# Fitting a minibinder to a DUF3243 protein

How can a small protein cover a patch of greasy side chains while accommodating the charged and polar groups among them? Burying hydrocarbon is generally favorable, but a polar group taken out of water needs a new partner. This is the problem posed by the target, a DUF3243 domain-containing protein from Bacillota.

Target sequence: MLQFGQITTQIANWDNWKKFLGQAVEYANELGVPKERISALAQQAGDILASSVPTANPEQQTLKELWQVANEQEKQTLATLMTKLVSGR

Starting binder sequence: HHLSKAELKLFRALAKILIKIIEAMYEYKKDGEGGFNFDKALRQARSMKKKLKKQIKNTKDPDEKEIAQQGYDELKELLKKYGN

The two are predicted to dock like this:
């Protein structure tokens, strides 16, 4: 299940959330998503997460608030930065 | 294992993200890009659908049942279009 184990592991803090997102990026890589498309797909994922998932920690809430005021270009920049942050670049 | 309402919202969001990835990769395939493992991605979608079916059967909370049903239907439609 998302190879990260069951979702039963609550994402209660920023470090755990970052690990979860890093595992998601790695899973996309394992499926064969080209590297140059990861950030664009990460932007689409961000829209889904921001609209559908309650935040579990203050850092996630801050990111969501930035996302909500961002235009499409700014969202792409945020998605690129998040992908770099959680993947170790 | 039983997912809370919040966990179901995340689980459904992850299913929607997987669906978007699979759909995008089919479009990119038309543009000549290969290498995406559709079989593995579709197996993941089937596994998620099966988990949601179990949750629908086992939950008594109508809100949980509705969220799980929505994710199930979304995955069912994907699998009808691209897999079995």
């Amino acid at each position: 299940m998302l190879q990260f184990g069951q979702i039963t592991t609550q994402i209660a803090n920023w470090d755990n959330w970052k690990k979860f997102l890093g595992q998601a990026v790695e899973y996309a890589n394992e499926l064969g998503v080209p590297k140059e498309r990861i950030s664009a797909l990460a932007q689409q994922a961000g829209d889904i997460l921001a609209s559908s998932v309650p935040t579990a920690n203050p850092e996630q809430q801050t990111l969501k608030e930035l996302w909500q005021v961002a235009n499409e270009q700014e969202k792409q920049t945020l998605a690129t930065l998040m992908t770099k942050l959680v993947s170790g670049r | 294992h039983h997912l809370s309402k919040a966990e179901l919202k995340l689980f459904r969001a992850l299913a929607k993200i997987l669906i978007k990835i699979i759909e995008a990769m089919y479009e990119y395939k038309k543009d000549g890009e290969g290498g995406f493992n559709f079989d593995k991605a579709l197996r993941q979608a089937r596994s998620m659908k099966k988990k949601l079916k179990k949750q629908i059967k086992n939950t008594k909370d109508p809100d949980e049942k509705e969220i799980a049903q929505q994710g199930y239907d979304e995955l069912k439609e994907l699998l009808k279009k691209y897999g079995n």

The 84-residue binder meets the target with two helices and their connecting loop. Each variant is made from the working design, the best so far, and compared with it. All structures and outcomes here are computed predictions, not measurements.

## The helices and their connecting loop

Q: Could L14H with L18I cost the binder some of its grip?

A: Yes, the predicted grip loosens greatly. In binder helix 1, Leu14 rests against target Phe20, while Leu18 only grazes target Leu31. The variant cannot be placed reliably on the target. A polar histidine may suit Phe20 poorly, but the two substitutions are not separated here.

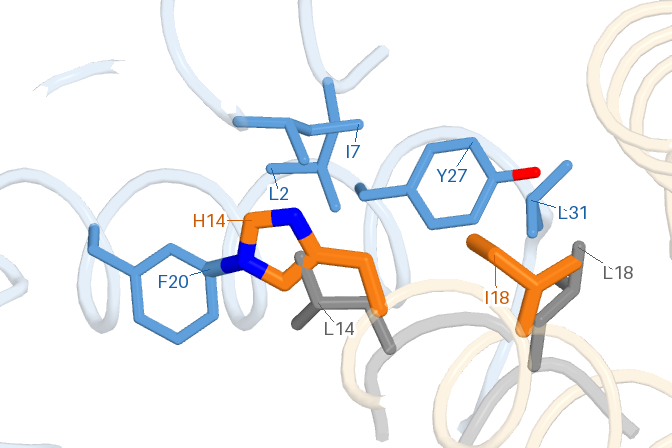
L14H and L18I near target Phe20, Tyr27 and Leu31, with old side chains gray, new ones orange and target residues blue. Here and below, any dashes link polar atoms that lie close in one sampled model; the discussion ignores those that don't recur across predictions.

Q: Is the variant with A6R and S47R predicted to strengthen or weaken binding?

A: It is predicted to strengthen it. Neither original residue has a lasting target contact. Binder Arg6 now hydrogen-bonds to the backbone of target Thr55, and binder Arg47, in helix 2, brushes target Tyr27. Arginine's long reach may help at either position. Both substitutions enter the working design.

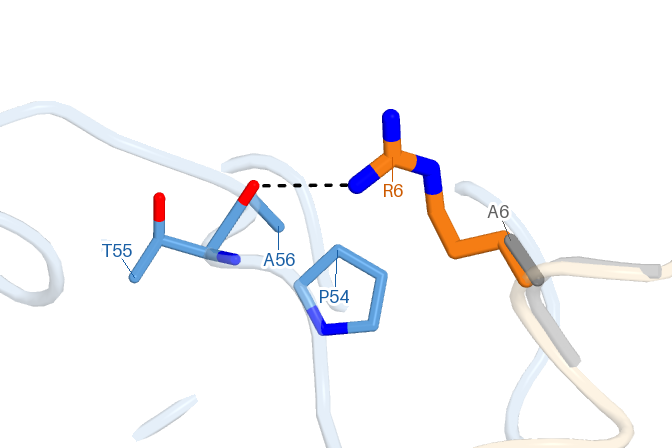
A6R beside target Pro54, Thr55 and Ala56.

Q: In short, what is the expected effect of F36T with N37I?

A: They are expected to diminish binding sharply. In the binder loop, Phe36 lies across target Leu31, Gly32 and Val33, and binder Asn37 shares a backbone-to-backbone hydrogen bond with that leucine. No dependable complex emerges for the variant. Losing the ring could matter, as could the constraint that two beta-branched residues put on the loop.

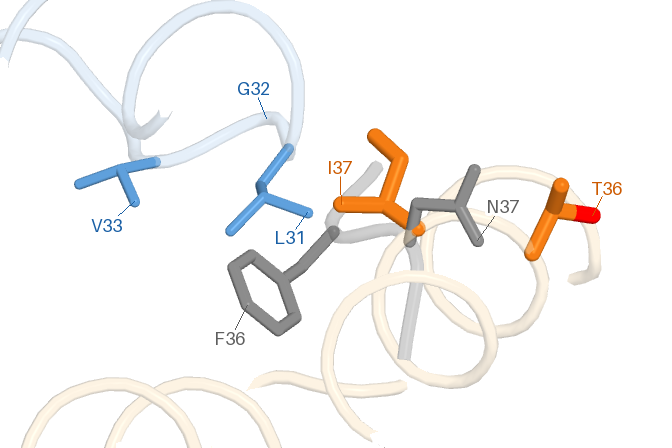
F36T and N37I, overlaid on the earlier design's pose, with target Leu31, Gly32 and Val33.

Q: If the working design acquires G35P, which way would binding move?

A: Downward, the prediction says. Glycine and proline alike only skim target Leu31 and Gly32. Farther away, binder Arg6 loses its hydrogen bond to target Thr55, and binder Phe11 leaves target Ile7. Proline's restricted backbone may alter how the binder sits, though the local contacts do not explain the decline.

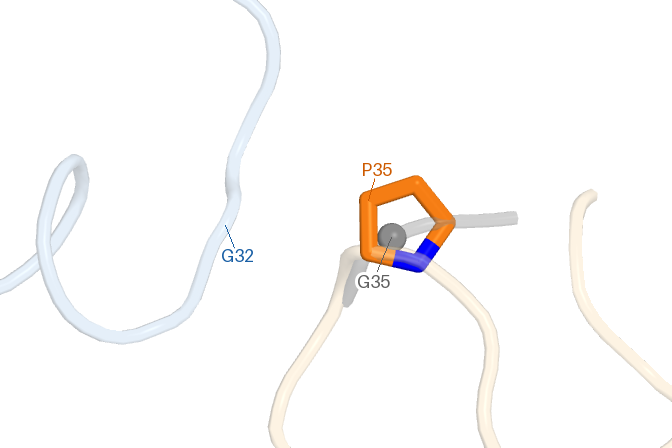
G35P next to target Gly32.

## Along helix 1 and into the loop

Q: Does the variant with H1E and I17F bind less or more avidly than the working design?

A: Far less avidly, as modelled. Binder Ile17 nestles among target Ala45, Ile48 and Leu49. Phenylalanine keeps Ala45 but trades the other two for target Leu41, suggesting that the ring fits this spot poorly. Binder Glu1 also loses the faint contact that histidine makes with target Thr8, so the blame cannot be assigned firmly.

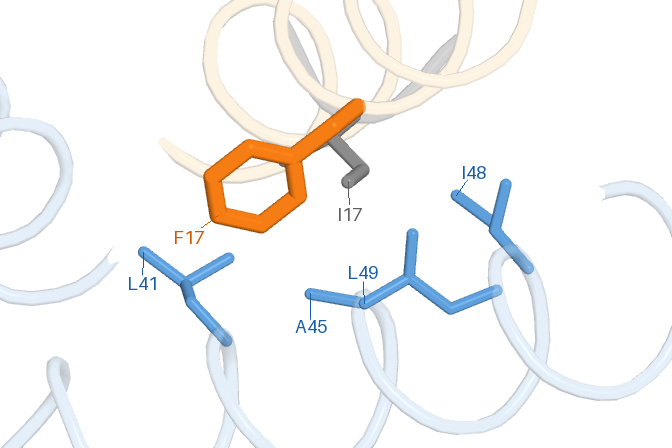
I17F among target Leu41, Ala45, Ile48 and Leu49.

Q: Could I17V with Y28S loosen the binder's hold?

A: Yes, the computed hold loosens. Binder Val17, one carbon smaller, retains target Ala45 and Ile48 but misses Leu49. Binder Ser28 hydrogen-bonds to target Arg37, where tyrosine leans against it. Meanwhile binder Leu10 exchanges target Phe20 for Ile11. Reduced packing at either substituted position could account for the loss.

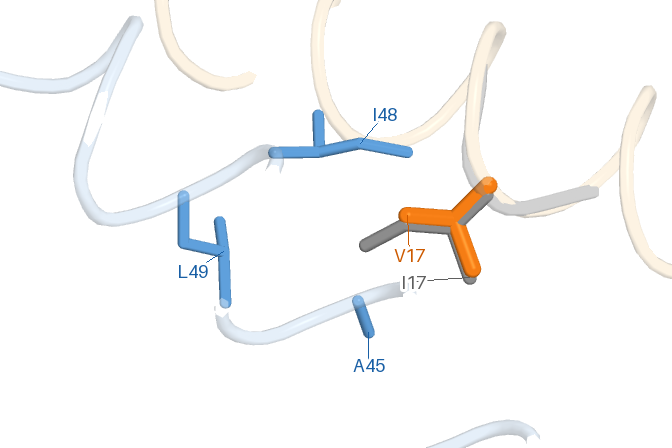
I17V with target Ala45, Ile48 and Leu49.

Q: Are L10V and N37R together predicted to strengthen or weaken binding?

A: They are predicted to weaken it greatly. Binder Leu10 sits against target Trp17, Phe20 and Val53, and the backbone of binder Asn37 bonds to target Leu31. The variant has no trustworthy docked arrangement. Valine may be too short for that hydrophobic cluster, or arginine may disturb the loop.

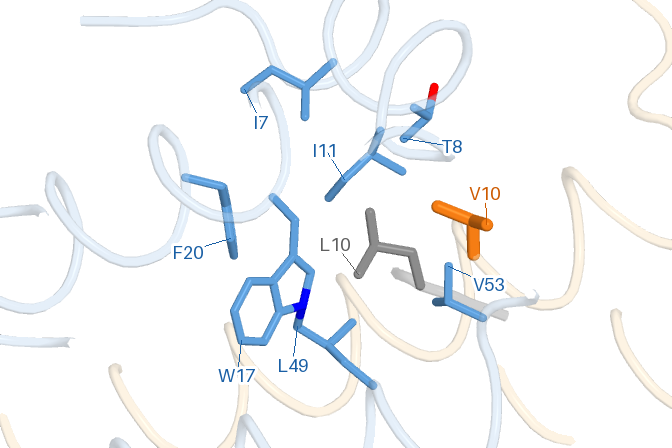
L10V amid target residues including Trp17, Phe20 and Val53.

Q: Briefly, what should we expect K9Y to do to binding?

A: It is expected to enhance binding. Both lysine and tyrosine at binder position 9 lie against target Pro54. Aromatic rings often pair well with proline, which plausibly explains the gain. Elsewhere binder Gln44 picks up target Phe4, while binder Arg6 gives up its hydrogen bond to target Thr55. K9Y joins the working design.

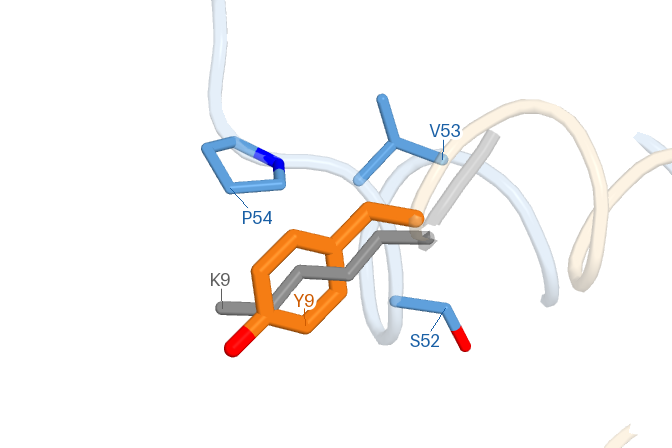
K9Y alongside target Ser52, Val53 and Pro54.

Q: Suppose the working design takes on F36K. Where would binding go?

A: Steeply downward, by prediction. Binder Phe36 covers target Leu31, Gly32 and Val33, and with lysine there the binder finds no convincing placement. This single substitution shows that position 36 matters in its own right, probably because a flexible, charged chain cannot replace a broad ring on a nonpolar surface.

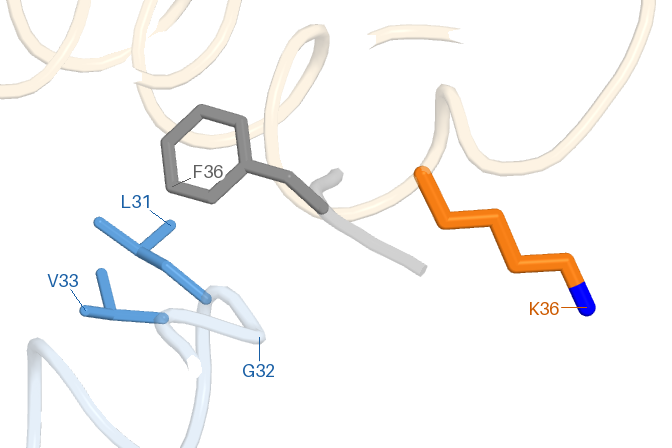
F36K, overlaid on the earlier design's pose, with target Leu31, Gly32 and Val33.

Q: Would the F11I variant bind less or more avidly than the working design?

A: Less avidly, according to the prediction. Binder Phe11 presses on target Ile7, whereas isoleucine only just reaches Ile7 and target Phe4. A new salt bridge between binder Lys40 and target Glu30 does not make up the difference. Position 11 seems to need size as well as hydrophobicity.

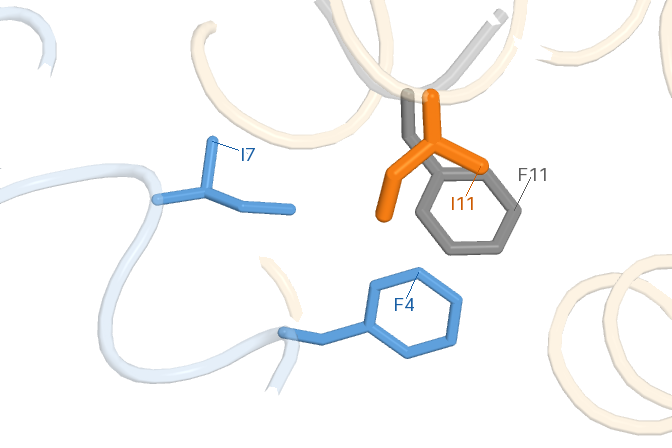
F11I near target Phe4 and Ile7.

## Across the two-helix face

Q: Could L14A with Q44A cost the binder some grip?

A: Yes, the modelled grip loosens a great deal. Binder Leu14 contacts target Ile7 and Phe20, while alanine there meets Phe4 and Phe20. Binder Gln44 contacts target Phe4 and Tyr27, while alanine merely grazes Tyr27. The whole binder shifts, gaining some contacts but losing those from its Leu10, Ile17 and Met25 to target Trp17, Leu49 and Pro34, respectively. Trimming both side chains may remove supports that set its position.

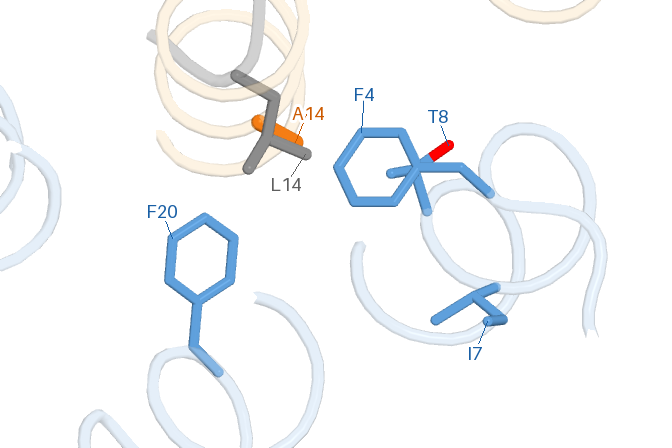
L14A with target Phe4, Ile7, Thr8 and Phe20.

Q: Is the variant with M25E and K51E predicted to strengthen or weaken binding?

A: It is predicted to weaken it severely. Binder Met25 rests on target Pro34, whereas glutamate meets target Val33 and forms a salt bridge with target Arg37. Binder Glu51 touches target Phe4, where lysine has no regular partner, and binder Ile17 loses target Leu49. Stripping water from carboxylates beside nonpolar groups may cost more than the salt bridge returns.

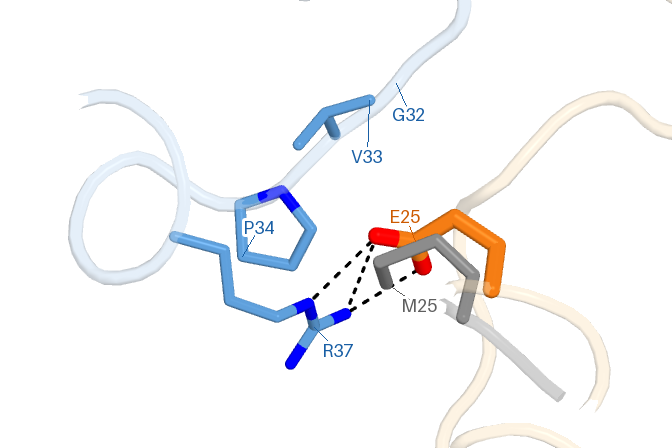
M25E near target Gly32, Val33, Pro34 and Arg37.

Q: What is the expected effect of K16Q with G35P?

A: They are expected to enhance binding. Binder Gln16 lies against target Ile48 just as lysine does, and binder position 35 still skims target Leu31 and Gly32. Binder Met25 and Asn37 gain packing with target Leu31, as does binder Lys40 with target Tyr27. Binder Leu10, Ile21 and Met25 lose target Phe20, Leu41 and Pro34, respectively.

A neutral side chain may suit Ile48 better. However, the unfavorable result for G35P alone comes from a design lacking Tyr9, so neither substitution can take sole credit here. Both enter the working design.

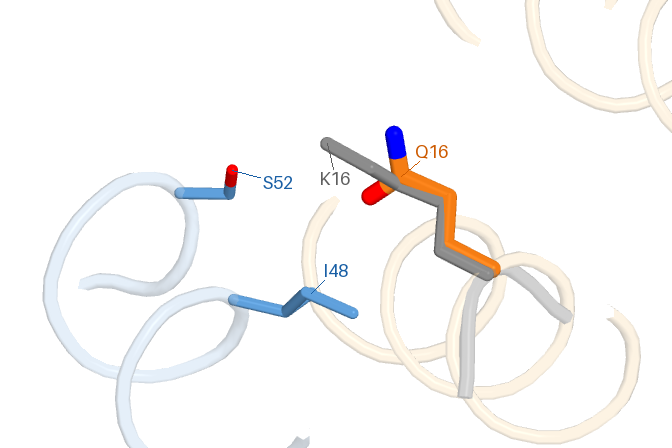
K16Q beside target Ile48 and Ser52.

## Helix 1 and its neighbors

Q: If the working design acquires Y9K and L14Q, which direction would binding move?

A: Far downward, as computed. Binder Lys9 keeps the contact with target Pro54, but without a ring. Binder Gln14 retains target Phe4 and Phe20 and exchanges Ile7 for Gly5, while binder Leu10 loses target Trp17. A new hydrogen bond from binder Gln44 to the backbone of target Phe4 does not compensate. Undoing K9Y and placing an amide among nonpolar groups could both contribute.

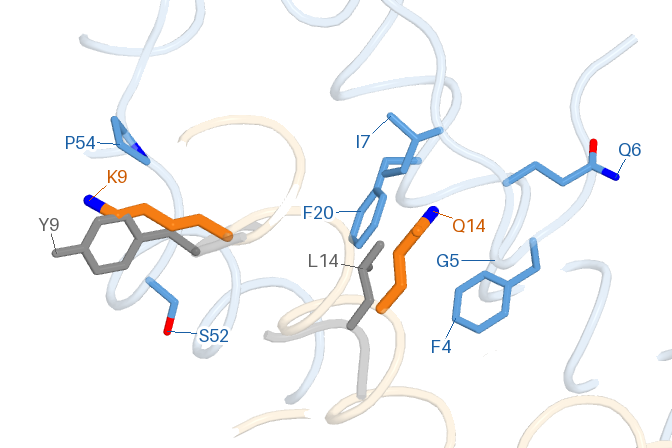
Y9K and L14Q with target residues including Phe4, Ile7, Phe20 and Pro54.

Q: Does the variant with L10F and Q44H bind less or more avidly?

A: Much less avidly, in the prediction. Binder Leu10 fits among target Ile7, Ile11, Trp17 and Val53. Phenylalanine keeps Ile11 and Val53 but swaps the others for target Phe20 and Leu49. Binder His44 stays against target Tyr27 and adds a hydrogen bond to it, yet loses glutamine's contact with target Phe4. Either ring may be the wrong shape for its place.

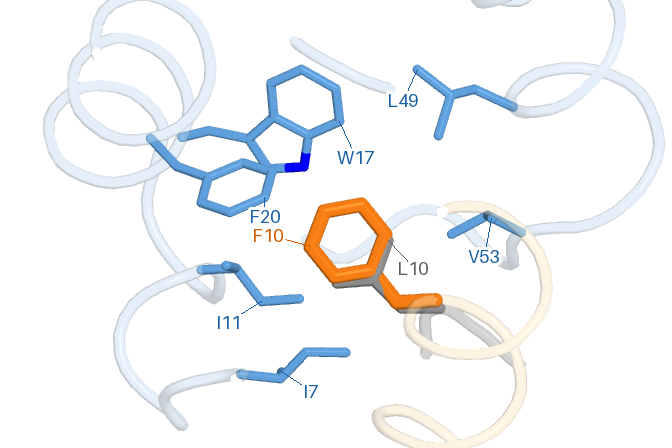
L10F among target Ile7, Ile11, Trp17, Phe20, Leu49 and Val53.

Q: Could L14Q by itself cost the binder some of its grip?

A: Yes, the predicted grip loosens greatly, even with binder Tyr9 in place. Glutamine keeps target Phe4 and Phe20 and hydrogen-bonds to the backbone of target Gly5, but loses Ile7. New contacts elsewhere, including a salt bridge from binder Asp31 to target Arg37, do not rescue it. The likely reason is that a polar amide is costly to bury in leucine's hydrophobic surroundings.

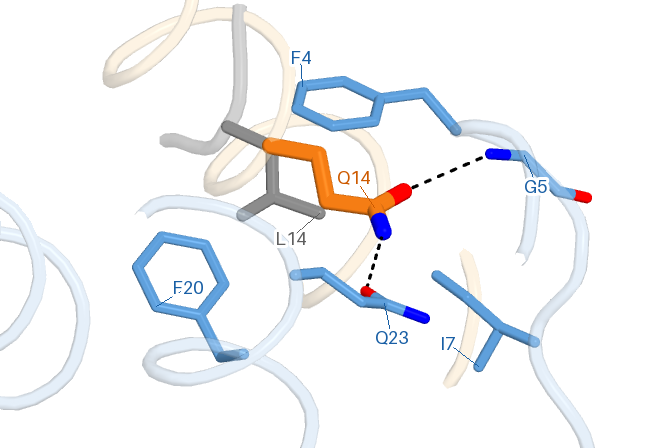
L14Q with target Phe4, Gly5, Ile7, Phe20 and Gln23.

Q: Is I17N predicted to strengthen or weaken binding?

A: It is predicted to weaken it drastically. Binder Ile17 lies against target Ala45, Ile48 and Leu49, and the asparagine variant yields no reliable bound structure. Asparagine is fairly close in size, but those target side chains offer its amide no hydrogen bonds, so polarity is the probable cause.

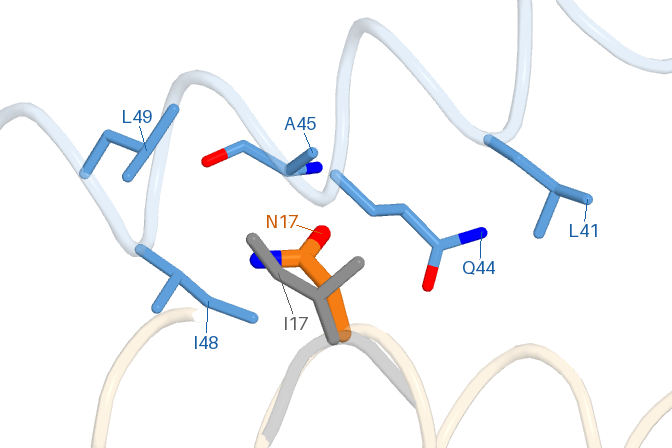
I17N, overlaid on the earlier design's pose, with target residues including Ala45, Ile48 and Leu49.

## The whole interface

The best design overall carries A6R, K9Y, K16Q, G35P and S47R. Its modelled interface is confident, and it is predicted to bind far better than the start.

Final sequence: HHLSKRELYLFRALAQILIKIIEAMYEYKKDGEGPFNFDKALRQARRMKKKLKKQIKNTKDPDEKEIAQQGYDELKELLKKYGN

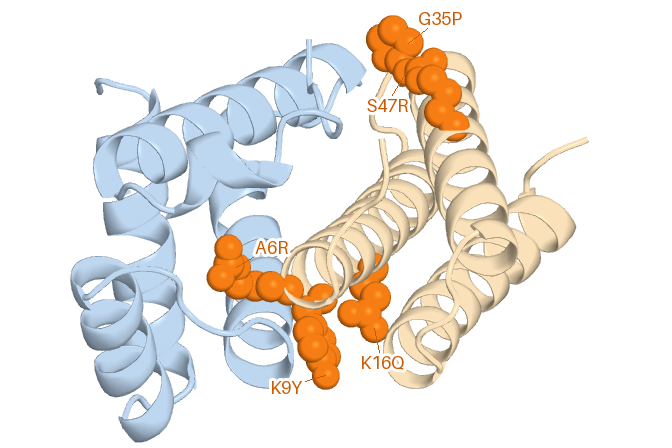
The final complex, with the target pale blue, the binder pale orange and side chains that differ from the start as orange spheres.

The predictions favor a closely fitted hydrophobic stripe along binder helix 1. Phe11 and Leu14 meet target Phe4 and Ile7, with Leu14 also reaching target Phe20, while binder Ile17 meets target Ala45, Ile48 and Leu49. Leucine also appears preferable at binder position 10, though that evidence comes only from paired substitutions.

On either side, the predictions favor aromatic rings: binder Tyr9 against target Pro54, and binder Phe36 against target Gly32. Binder Asn37 holds a backbone bond to target Leu31, and binder Gln44 spans target Phe4 and Tyr27, although neither is varied alone. The binder arginines at 6 and 47 are favored as a pair, as are Gln16 and Pro35.

The predictions argue against polar residues at binder positions 14 and 17 and lysine at 36. More tentatively, they disfavor larger or smaller side chains at 10 and 17, and glutamates at 25 and 51 together. On this target, avoid giving up well-fitted nonpolar packing for an extra hydrogen bond or salt bridge.